An antibody facing this site has to bind a helix and an adjoining loop crowded with aspartates and glutamates. Burying these groups strips away their water, so the binder must repay them with well-placed charges or hydrogen bonds while fitting the nonpolar patches nearby.

The target is a DUF4845 domain-containing protein from unclassified Acidobacteriota: MKVLIKLLIVALIANGTWRVGTAYMSYYKFKDAVRETTQHRGTKSDAQIHDRVFELANEYDIPVTDENLTITRQEDHTIVDGSYIQPIDIVPTFRYNWPFKVHIDTFVDGGPLPTVR

The starting antibody Fv is: VH: EVQLQESGPSLVKPSQTLSLTCSVTGDSVSLGRWSWIRKFPGNKLEYMGYINFIGLTNYHPSLKSRISITRDTSKNQYYLQLNSVTTEDTATYYCARRSFQYWGQGTSVTVSS VL: DIVLTQSPATLSVTPGDSVSLSCRASQSVGRNLHWYQQKSHESPRLLIKYASTLESGIPSRFSGSGSGTDFTLSINSVETEDFGMYFCQQRSAYRVTFGGGTKLEIK

Modelled complex:
């Protein structure tokens, strides 16, 4: 009885850790993809960047909307700022609404590095 | 070009399991989200669920006890399994890429004894 | 779940007419509302993404407008190839949902 209870507890912890880990994997892959997109924005309009960011959110299973994510273009960099809630089933009977905060500030691909003769 | 093609039986008896395959070319099922949608008689569309890039699934709540979406990345295919079907599961079934620019042609499935 | 209500259910028009199709969401979806056309025996085709952005290869007679809860698909000068079903779709919540559809038919 005690051994079976201990094995169940370990399995529940392992499953919860895996589920949280996969949520963070999606979060970081989304951030990396958004960072790449904003770095190489080129001549894209604000709407094109907006639509691309939301397509990436869908691709990586990130539940963001226009109400909780904003994209701001500045002269030499682009800022993506917002937050979302990811429901995570930590254990089969318990779901936790895990908050994620997104703040990405990237410089547009620019000129050469300083050089020494 | 991304192309999707559904395959599977067109007739399934009540209480049996409906199994469908979506074959994908031009993209990898290991990237993005891959969905199943069905259209009932009367032109009503229902989003059934998806499998994401790491193999995790999300299902419509009304189907959660009966549905399974899986994939085989080596064959570049993903699958729908719907258990304990009834005549209310008669529909045309579509596979679609996550942004819905690319749909399969659809396969009609009738549940009848 | 977010319920999308399309109106009218059926719209009978003559080629050359201009029409508007309505989609109303039960709660705000921002710009995350998309329009599809489905002709008989074909798969749905994406027309408009993010409320107003025309998908590549779609004729310019199609346009979309709206944000939040009220959305409109407009067809300027309907052509014979445009008859069929039209669906709206939202992706802003965790679950994708579709509207009930509007049938565009020849008068």
């Amino acid at each position: 009885m005690k051994v079976l209870i201990k094995l169940l507890i370990v399995a529940l912890i392992a499953n919860g850790t895996w589920r949280v880990g996969t949520a963070y994997m999606s979060y970081y892959k989304f951030k990396d993809a958004v960072r790449e997109t904003t770095q190489h924005r080129g001549t894209k309009s604000d709407a094109q960047i907006h639509d691309r960011v939301f397509e990436l959110a869908n691709e990586y299973d990130i539940p963001v909307t226009d109400e909780n994510l904003t994209i701001t273009r500045q002269e030499d960099h682009t800022i993506v700022d917002g937050s979302y809630i990811q429901p995570i089933d930590i254990v089969p009977t318990f779901r936790y609404n895990w908050p994620f905060k997104v703040h990405i500030d990237t410089f547009v691909d620019g000129g050469p590095l300083p050089t020494v003769r | 070009e991304v192309q999707l093609q559904e395959s599977g039986p067109s007739l399934v008896k009540p209480s049996q399991t409906l199994s469908l395959t979506c074959s994908v070319t031009g993209d990898s099922v290991s990237l993005g989200r891959w969905s199943w949608i069905r259209k009932f008689p009367g032109n009503k569309l229902e989003y059934m669920g998806y499998i994401n890039f790491i193999g995790l699934t999300n299902y419509h709540p009304s189907l959660k006890s009966r549905i399974s979406i899986t994939r085989d990345t080596s064959k570049n295919q993903y699958y729908l399994q719907l258990n304990s079907v009834t005549t209310e599961d008669t529909a045309t079934y579509y596979c679609a890429r996550r942004s819905f620019q690319y749909w399969g042609q659809g396969t009609s499935v009738t549940v009848s004894s | 779940d977010i319920v999308l209500t399309q109106s009218p259910a059926t719209l009978s028009v003559t080629p050359g007419d201009s029409v508007s199709l309505s989609c109303r969401a039960s709660q705000s979806v921002g710009r995350n509302l998309h329009w599809y056309q489905q002709k008989s025996h074909e798969s749905p085709r994406l027309l408009i993404k993010y409320a107003s952005t025309l998908e590549s290869g779609i004729p310019s007679r199609f346009s979309g407008s709206g944000s939040g809860t009220d959305f409109t698909l407009s067809i300027n000068s309907v052509e014979t190839e445009d008859f069929g079903m039209y669906f709206c779709q939202q992706r802003s919540a965790y679950r994708v949902t579709f509207g009930g559809g509007t049938k565009l038919e020849i008068k």

All structures and changes in binding here come from computation, and none has been measured. Numbering runs sequentially along each chain rather than following an antibody scheme. Binder residues are marked heavy-chain or light-chain; unmarked residues belong to the target.

## Variant 1: CDR-H2 and CDR-L1

What happens when heavy-chain N52T and F53W join light-chain S28N and R31T? Predicted binding is greatly reduced, and the variant cannot be placed reliably. In the starting design, heavy-chain Asn52 hydrogen-bonds to Asp61, and heavy-chain Phe53 rests against Ser26, Lys29 and Tyr60. Light-chain Ser28 hydrogen-bonds to Glu67, while light-chain Arg31 engages His50, Asp51 and Asp66. Any of these changes could be responsible.

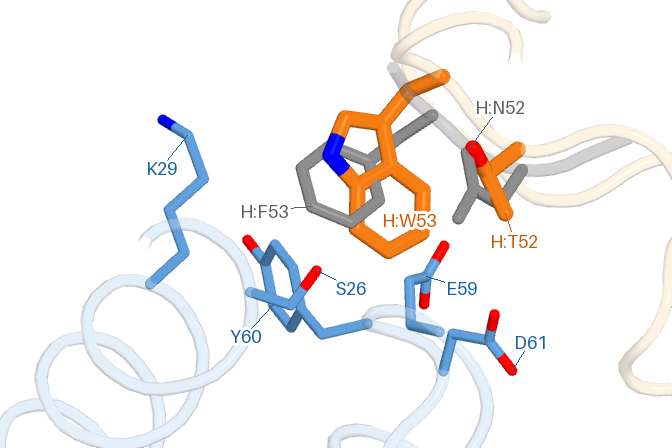
Heavy-chain F53W and N52T are overlaid on the earlier pose near Ser26, Lys29, Tyr60 and Asp61, with old side chains gray, new ones orange and target residues blue. Dashes in these pictures mark polar contacts in a single prediction; only those that persist from model to model count as bonds in the text.

## Variant 2: Across the light chain

How do light-chain S28M, Y50R and Y94W fare? They come out far behind in the prediction, with no dependable pose. Light-chain Tyr50 lies against Asp51, Phe54 and Glu55, and light-chain Tyr94 against Pro63. Arginine suits the acids in charge but may fit less well than a ring, and methionine is a poor hydrogen-bond partner for Glu67.

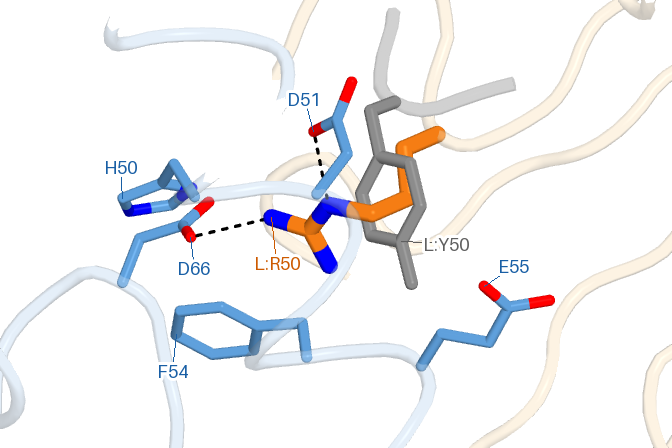
Light-chain Y50R is shown with Asp51, Phe54 and Glu55.

## Variant 3: CDR-L2 and CDR-L3

What if light-chain Y50R and Y94W accompany light-chain S92N instead? This too is predicted to diminish binding sharply, leaving the pose uncertain. Light-chain Ser92 only grazes Thr65, so suspicion falls on the two shared tyrosine replacements, though neither is tested alone.

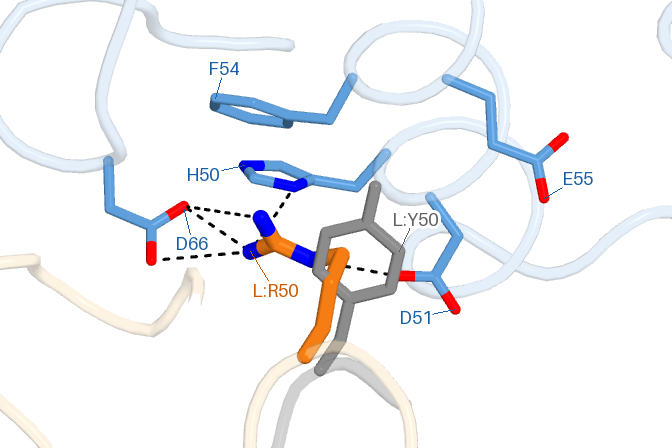
Light-chain Y50R appears beside His50, Asp51, Phe54 and Glu55.

## Variant 4: Aliphatic, charged and aromatic positions

What do heavy-chain I54L and R97Y do alongside light-chain Y50G? Predicted binding falls steeply, and no trustworthy complex emerges. Heavy-chain Ile54 touches Thr22, and leucine is a conservative substitute. Likelier causes are the removal of heavy-chain Arg97, which forms a salt bridge with Glu59, and of the light-chain ring over Phe54.

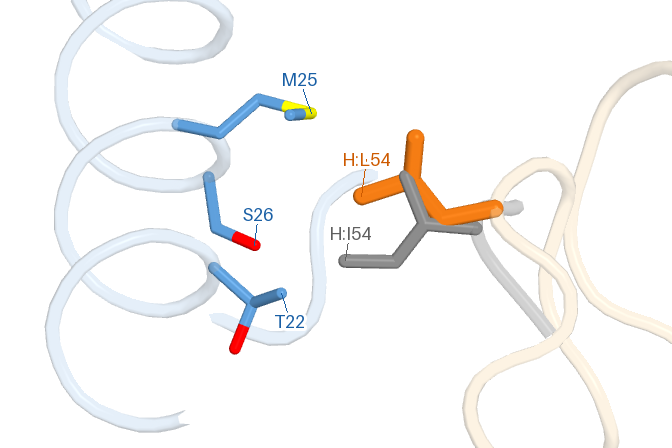
Heavy-chain I54L is overlaid on the earlier pose near Thr22, Met25 and Ser26.

## Variant 5: A leucine in CDR-H2

What does heavy-chain L56G do alone? It is predicted to diminish binding greatly, with no reliable placement. Heavy-chain Leu56 merely brushes Thr22, so the contacts do not explain the result. Glycine may loosen the loop that presents the neighboring side chains.

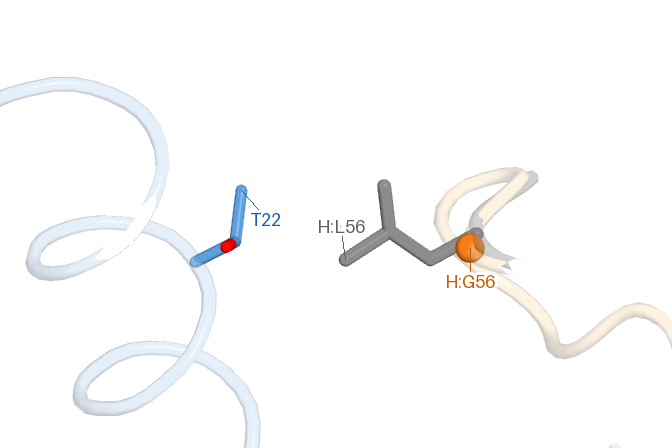
Heavy-chain L56G is overlaid on the earlier pose beside Thr22.

## Variant 6: An arginine in CDR-L1

How does light-chain R31S fare? It comes out far behind in the prediction, and its pose is unresolved. Light-chain Arg31 forms a salt bridge with Asp51, a hydrogen bond with His50 and a backbone hydrogen bond with Asp66. In this setting, short, neutral serine probably cannot replace its reach and charge.

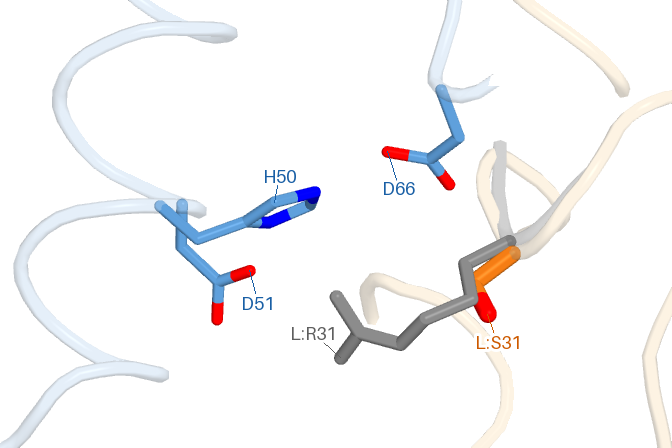
Light-chain R31S is overlaid on the earlier pose near His50, Asp51 and Asp66.

## Variant 7: CDR-H2 and CDR-H3

What follows from heavy-chain Y50Q, R98K and S99G? Predicted binding is much reduced, without a credible pose. Heavy-chain Tyr50 lies against Asp61 and hydrogen-bonds to it. Heavy-chain Arg98 pairs with Glu59 and makes a backbone hydrogen bond to Asn58, which heavy-chain Ser99 skims. Lysine preserves the charge, so the missing ring or a more flexible loop may matter more.

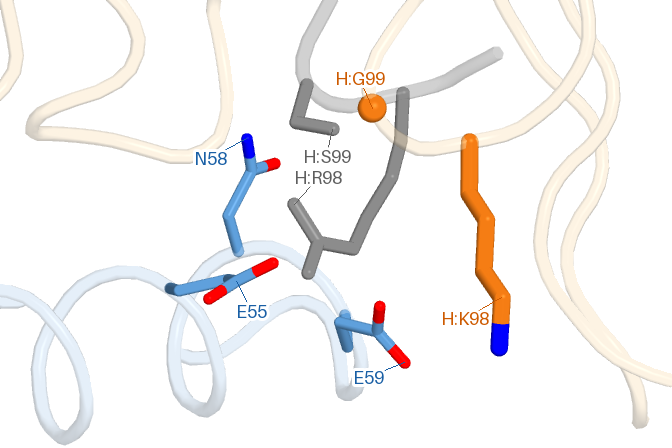
Heavy-chain R98K and S99G are shown with Glu55, Asn58 and Glu59.

## Variant 8: Across the heavy chain

How do heavy-chain G32V, R33K, F53M and R98H perform together? They land far behind in the prediction, with placement uncertain. Heavy-chain Arg33 hydrogen-bonds to Asn58 and forms a salt bridge with Asp61, roles lysine might retain. Valine could crowd the spot where heavy-chain Gly32 skirts Glu59, methionine lacks a flat face for Tyr60, and histidine is mostly uncharged. These effects cannot be separated.

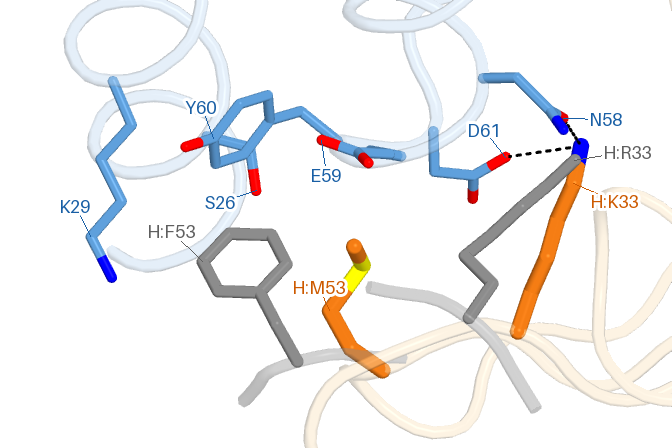
Heavy-chain R33K and F53M are shown with Lys29, Asn58, Tyr60 and Asp61.

## Variant 9: Around Asp61 and Pro63

What about heavy-chain R33Y and Y50L with light-chain Y94V? The combination is predicted to diminish binding severely and yields no dependable structure. Asp61 loses a positive partner and a hydrogen-bond donor, which could leave its charge poorly compensated. The ring beside Pro63 also disappears.

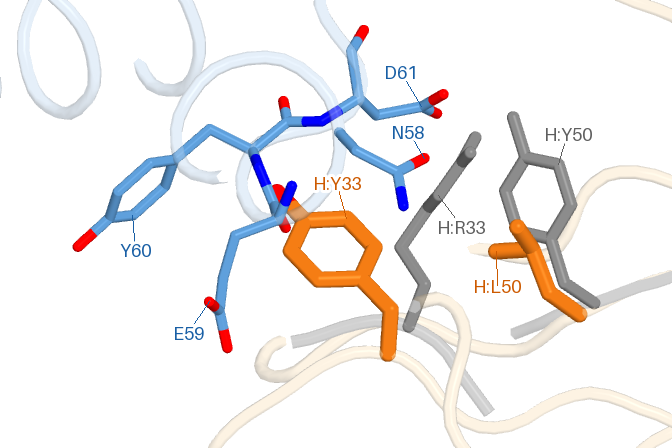
Heavy-chain R33Y and Y50L are overlaid on the earlier pose near Asn58 and Asp61.

## Variant 10: Prolines in CDR-H2

What results from heavy-chain F53P and L56P with light-chain S92A? Predicted binding drops heavily, and the pose is unsettled. Prolines restrict the backbone and could distort the loop facing Thr22, Ser26, Lys29 and Tyr60, besides removing its phenyl ring. The light-chain change affects only a marginal contact with Thr65.

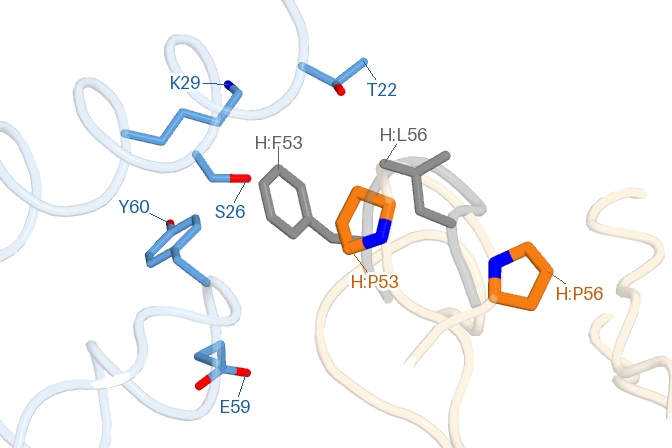
Heavy-chain F53P and L56P are overlaid on the earlier pose near Thr22, Ser26, Lys29 and Tyr60.

## Variant 11: Ring size and charge

How do heavy-chain Y50L, L56V, R98S and S99D fare? They come out far behind in the prediction, again without reliable placement. The changes remove partners for Asp61 and Glu59, shorten the side chain near Thr22, and add a negative charge facing an acidic surface. Each is a plausible contributor.

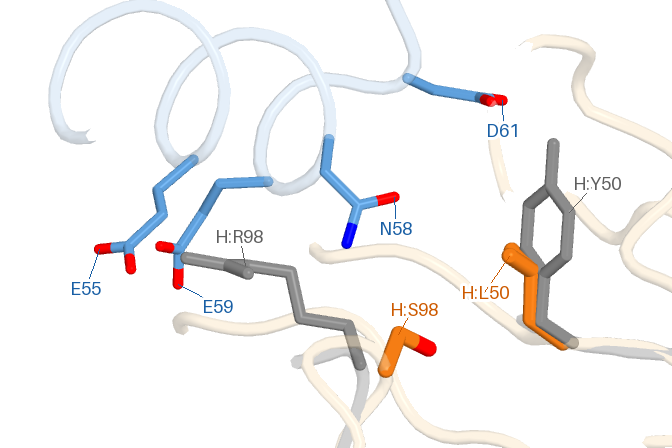
Heavy-chain R98S and Y50L are overlaid on the earlier pose near Asn58, Glu59 and Asp61.

## Variant 12: A tyrosine in CDR-H2

What does heavy-chain Y50L do by itself? Predicted binding is greatly reduced, and no convincing pose forms. Leucine can neither hydrogen-bond to Asp61 nor offer it a flat ring, suggesting that tyrosine's particular chemistry matters. This change could alone account for the results of variants 9 and 11.

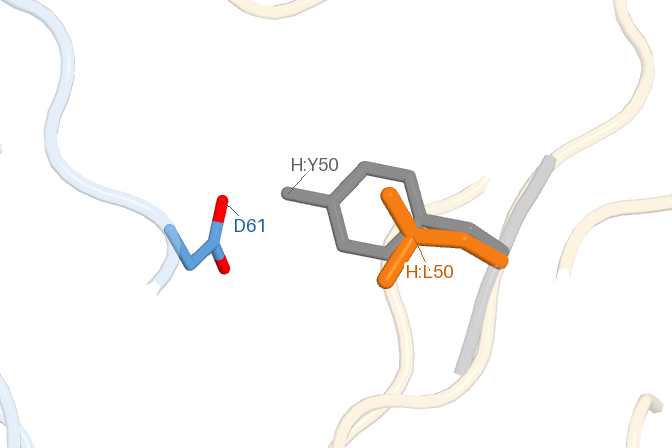
Heavy-chain Y50L is overlaid on the earlier pose beside Asp61.

## Variant 13: An arginine in CDR-L3

What is the effect of light-chain R91Q? It is predicted to boost binding and becomes the running best. Light-chain Arg91 has no persistent target contact, whereas glutamine settles against Asn58, although heavy-chain Arg98 loses its backbone hydrogen bond there. A smaller, neutral amide probably fits better than a charge with no target partner.

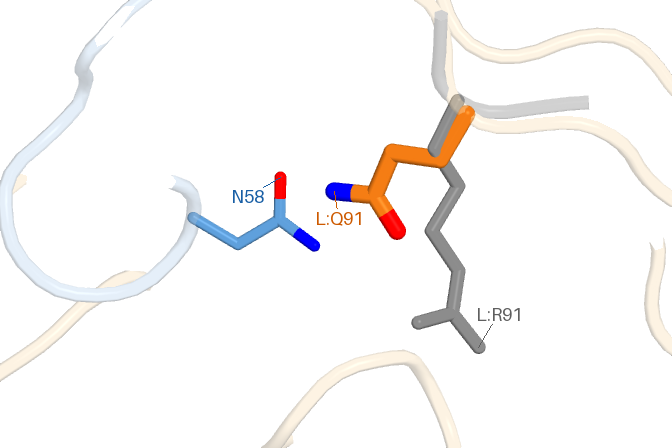
Light-chain R91Q is shown beside Asn58.

## Variant 14: The three heavy-chain loops

With light-chain Gln91 in place, what do heavy-chain R33K, I54L and R98G do? Predicted binding is improved, and all three enter the running best. Heavy-chain Lys33 keeps the salt bridge to Asp61 and hydrogen-bonds to Asn58. Heavy-chain Leu54 covers Thr22 and Met25, as isoleucine did. Heavy-chain Gly98 replaces an arginine that by now hardly reaches Glu59, and restores the backbone hydrogen bond to Asn58.

Light-chain Tyr50 also gains contact with His50 and Phe54, while light-chain Arg31 loses its salt bridge to Asp51 and leans on Asp66. Less bulk may allow a closer fit, but no single change can be credited.

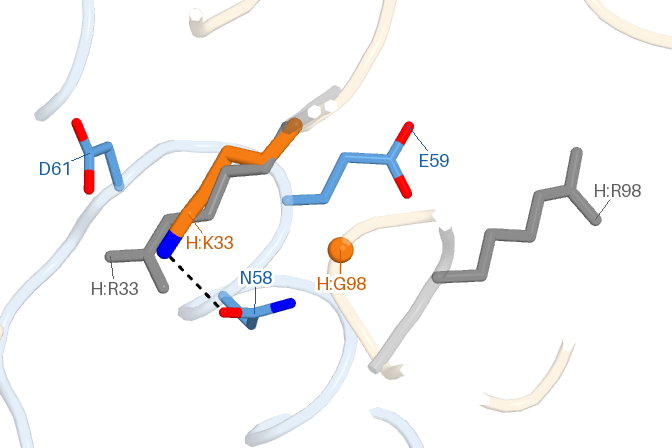
Heavy-chain R33K and R98G are shown with Asn58, Glu59 and Asp61.

## Variant 15: Charge in CDR-L1

How does light-chain R31E compare with the new running best? It comes out behind in the prediction. Light-chain Arg31 hydrogen-bonds to His50 and forms a salt bridge with Asp66. Glutamate makes a backbone hydrogen bond to Asp66 but brings like charges together. Repulsion probably outweighs a new contact between light-chain Ala93 and Pro63.

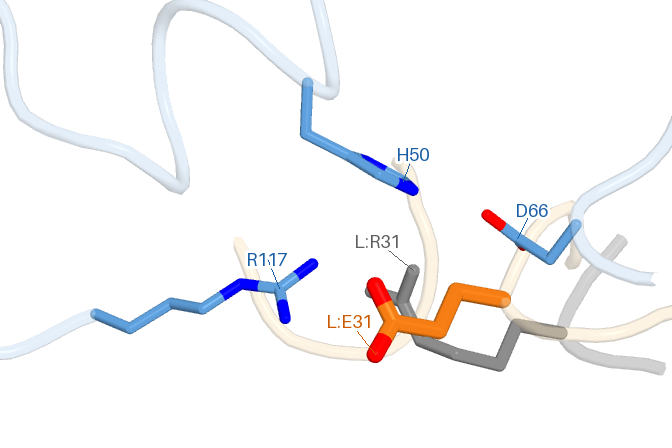
Light-chain R31E is shown with His50 and Asp66.

## Variant 16: Serine, proline and histidine

What happens with heavy-chain G32S and L54P plus light-chain Y50H? Predicted binding is reduced. Heavy-chain Ser32 stays marginal at Glu59, and heavy-chain Pro54 keeps Thr22 but leaves Met25, which heavy-chain Phe53 picks up. Light-chain His50 hydrogen-bonds to Glu55 but gives up tyrosine's contacts with the target's His50 and Phe54.

Light-chain Arg31 regains Asp51, yet CDR-L1 loses hydrogen bonds to His50 and Glu67. The new polar contacts apparently fail to cover the losses.

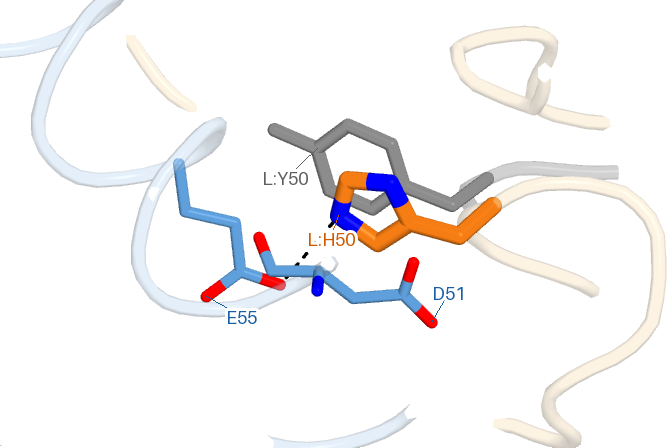
Light-chain Y50H is shown near Asp51 and Glu55, with the old binder overlaid on the new pose.

## Variant 17: Framework and third loops

How do heavy-chain G98H and light-chain K49L and Y94F fare? Together they are predicted to diminish binding. Heavy-chain His98 touches Asn58 and Glu59 but lacks glycine's backbone hydrogen bond. Light-chain Leu49 loses lysine's salt bridge to Glu55 and contact with Asp51. Light-chain Phe94 rests on Pro63, Gln86 and Pro87, without tyrosine's hydrogen bond to Gln86. Each change removes a polar interaction, which extra packing seemingly cannot repay.

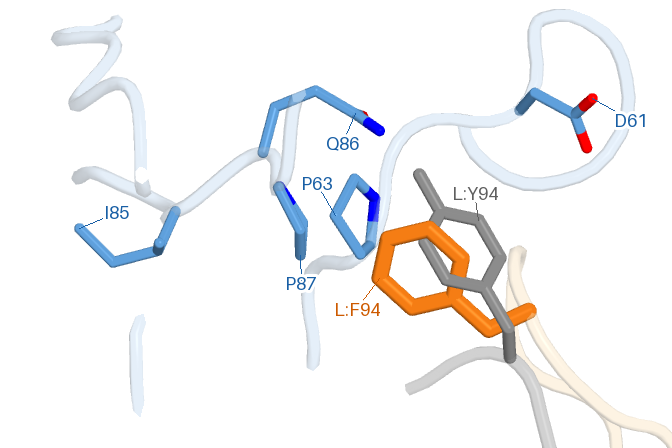
Light-chain Y94F is shown with Pro63, Gln86 and Pro87.

## Variant 18: Small side chains

What comes of heavy-chain S99N with light-chain R31S, T53S and A93P? The variant comes out ahead in the prediction, and all four changes are kept. Heavy-chain Asn99 hydrogen-bonds to Asn58, which serine only skimmed. Light-chain Ser31 trades arginine's His50 bond and Asp66 salt bridge for backbone and side-chain hydrogen bonds to Asp66. Light-chain Ser53 retains the hydrogen bond to Asp51, and light-chain Pro93 nestles against Pro63 and Thr65, where alanine only grazed Pro63.

Light-chain Tyr50 shifts from His50 toward Glu55 and hydrogen-bonds to the Phe54 backbone. Light-chain Gln91 loses a hydrogen bond to Asn58, and light-chain Tyr94 leaves Pro63. Light-chain R31S alone was very unfavorable in the starting design, so its effect evidently depends on the other changes present.

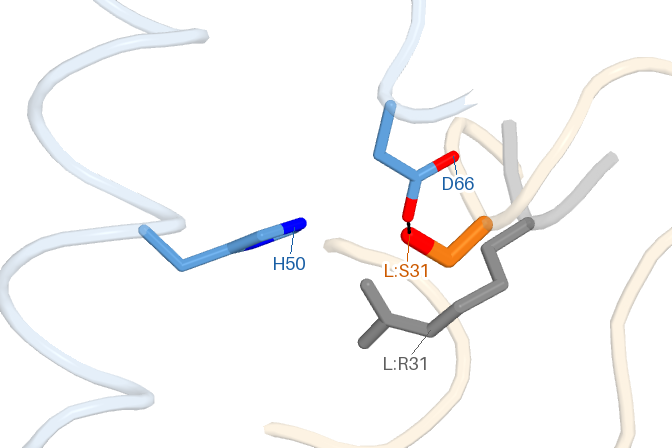
Light-chain R31S is shown with His50 and Asp66.

## What the target wants

The overall best is variant 18, which has a confidently modelled interface and comes out far ahead of the start in predicted binding. It carries heavy-chain R33K, I54L, R98G and S99N, and light-chain R31S, T53S, R91Q and A93P.

Its sequence is: VH: EVQLQESGPSLVKPSQTLSLTCSVTGDSVSLGKWSWIRKFPGNKLEYMGYINFLGLTNYHPSLKSRISITRDTSKNQYYLQLNSVTTEDTATYYCARGNFQYWGQGTSVTVSS VL: DIVLTQSPATLSVTPGDSVSLSCRASQSVGSNLHWYQQKSHESPRLLIKYASSLESGIPSRFSGSGSGTDFTLSINSVETEDFGMYFCQQQSPYRVTFGGGTKLEIK

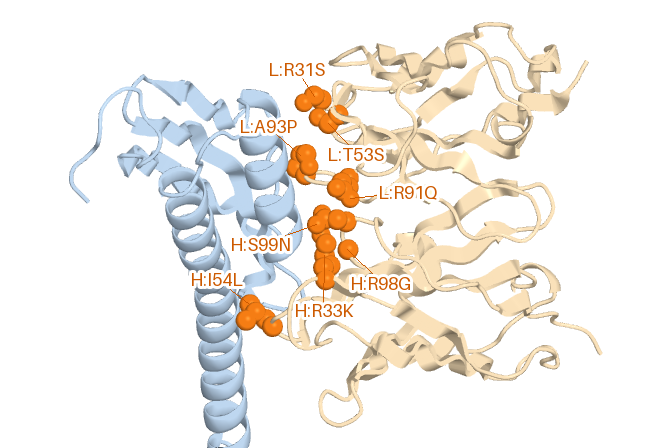
The final complex is shown with the target pale blue, the binder pale orange and side chains that differ from the start as orange spheres.

The predictions favor positive charges with definite partners: heavy-chain Lys33 for Asp61, heavy-chain Arg97 for Glu59 and light-chain Lys49 for Glu55. Neutral hydrogen bonds supply the remaining polar contacts. Heavy-chain Tyr50 and Asn52 serve Asp61, heavy-chain Gly98 and Asn99 serve Asn58, and light-chain Ser28, Ser31 and Ser53 serve Glu67, Asp66 and Asp51, respectively.

They also favor aromatic rings at heavy-chain 53 and light-chain 50, leucines at heavy-chain 54 and 56 near Thr22, and light-chain Pro93 against Pro63, though most of these preferences rest on combined changes.

Single changes give the clearest predicted warnings: avoid leucine at heavy-chain 50, glycine at heavy-chain 56, an acid at light-chain 31 and arginine at light-chain 91. Serine at light-chain 31 is favored only in company with other changes.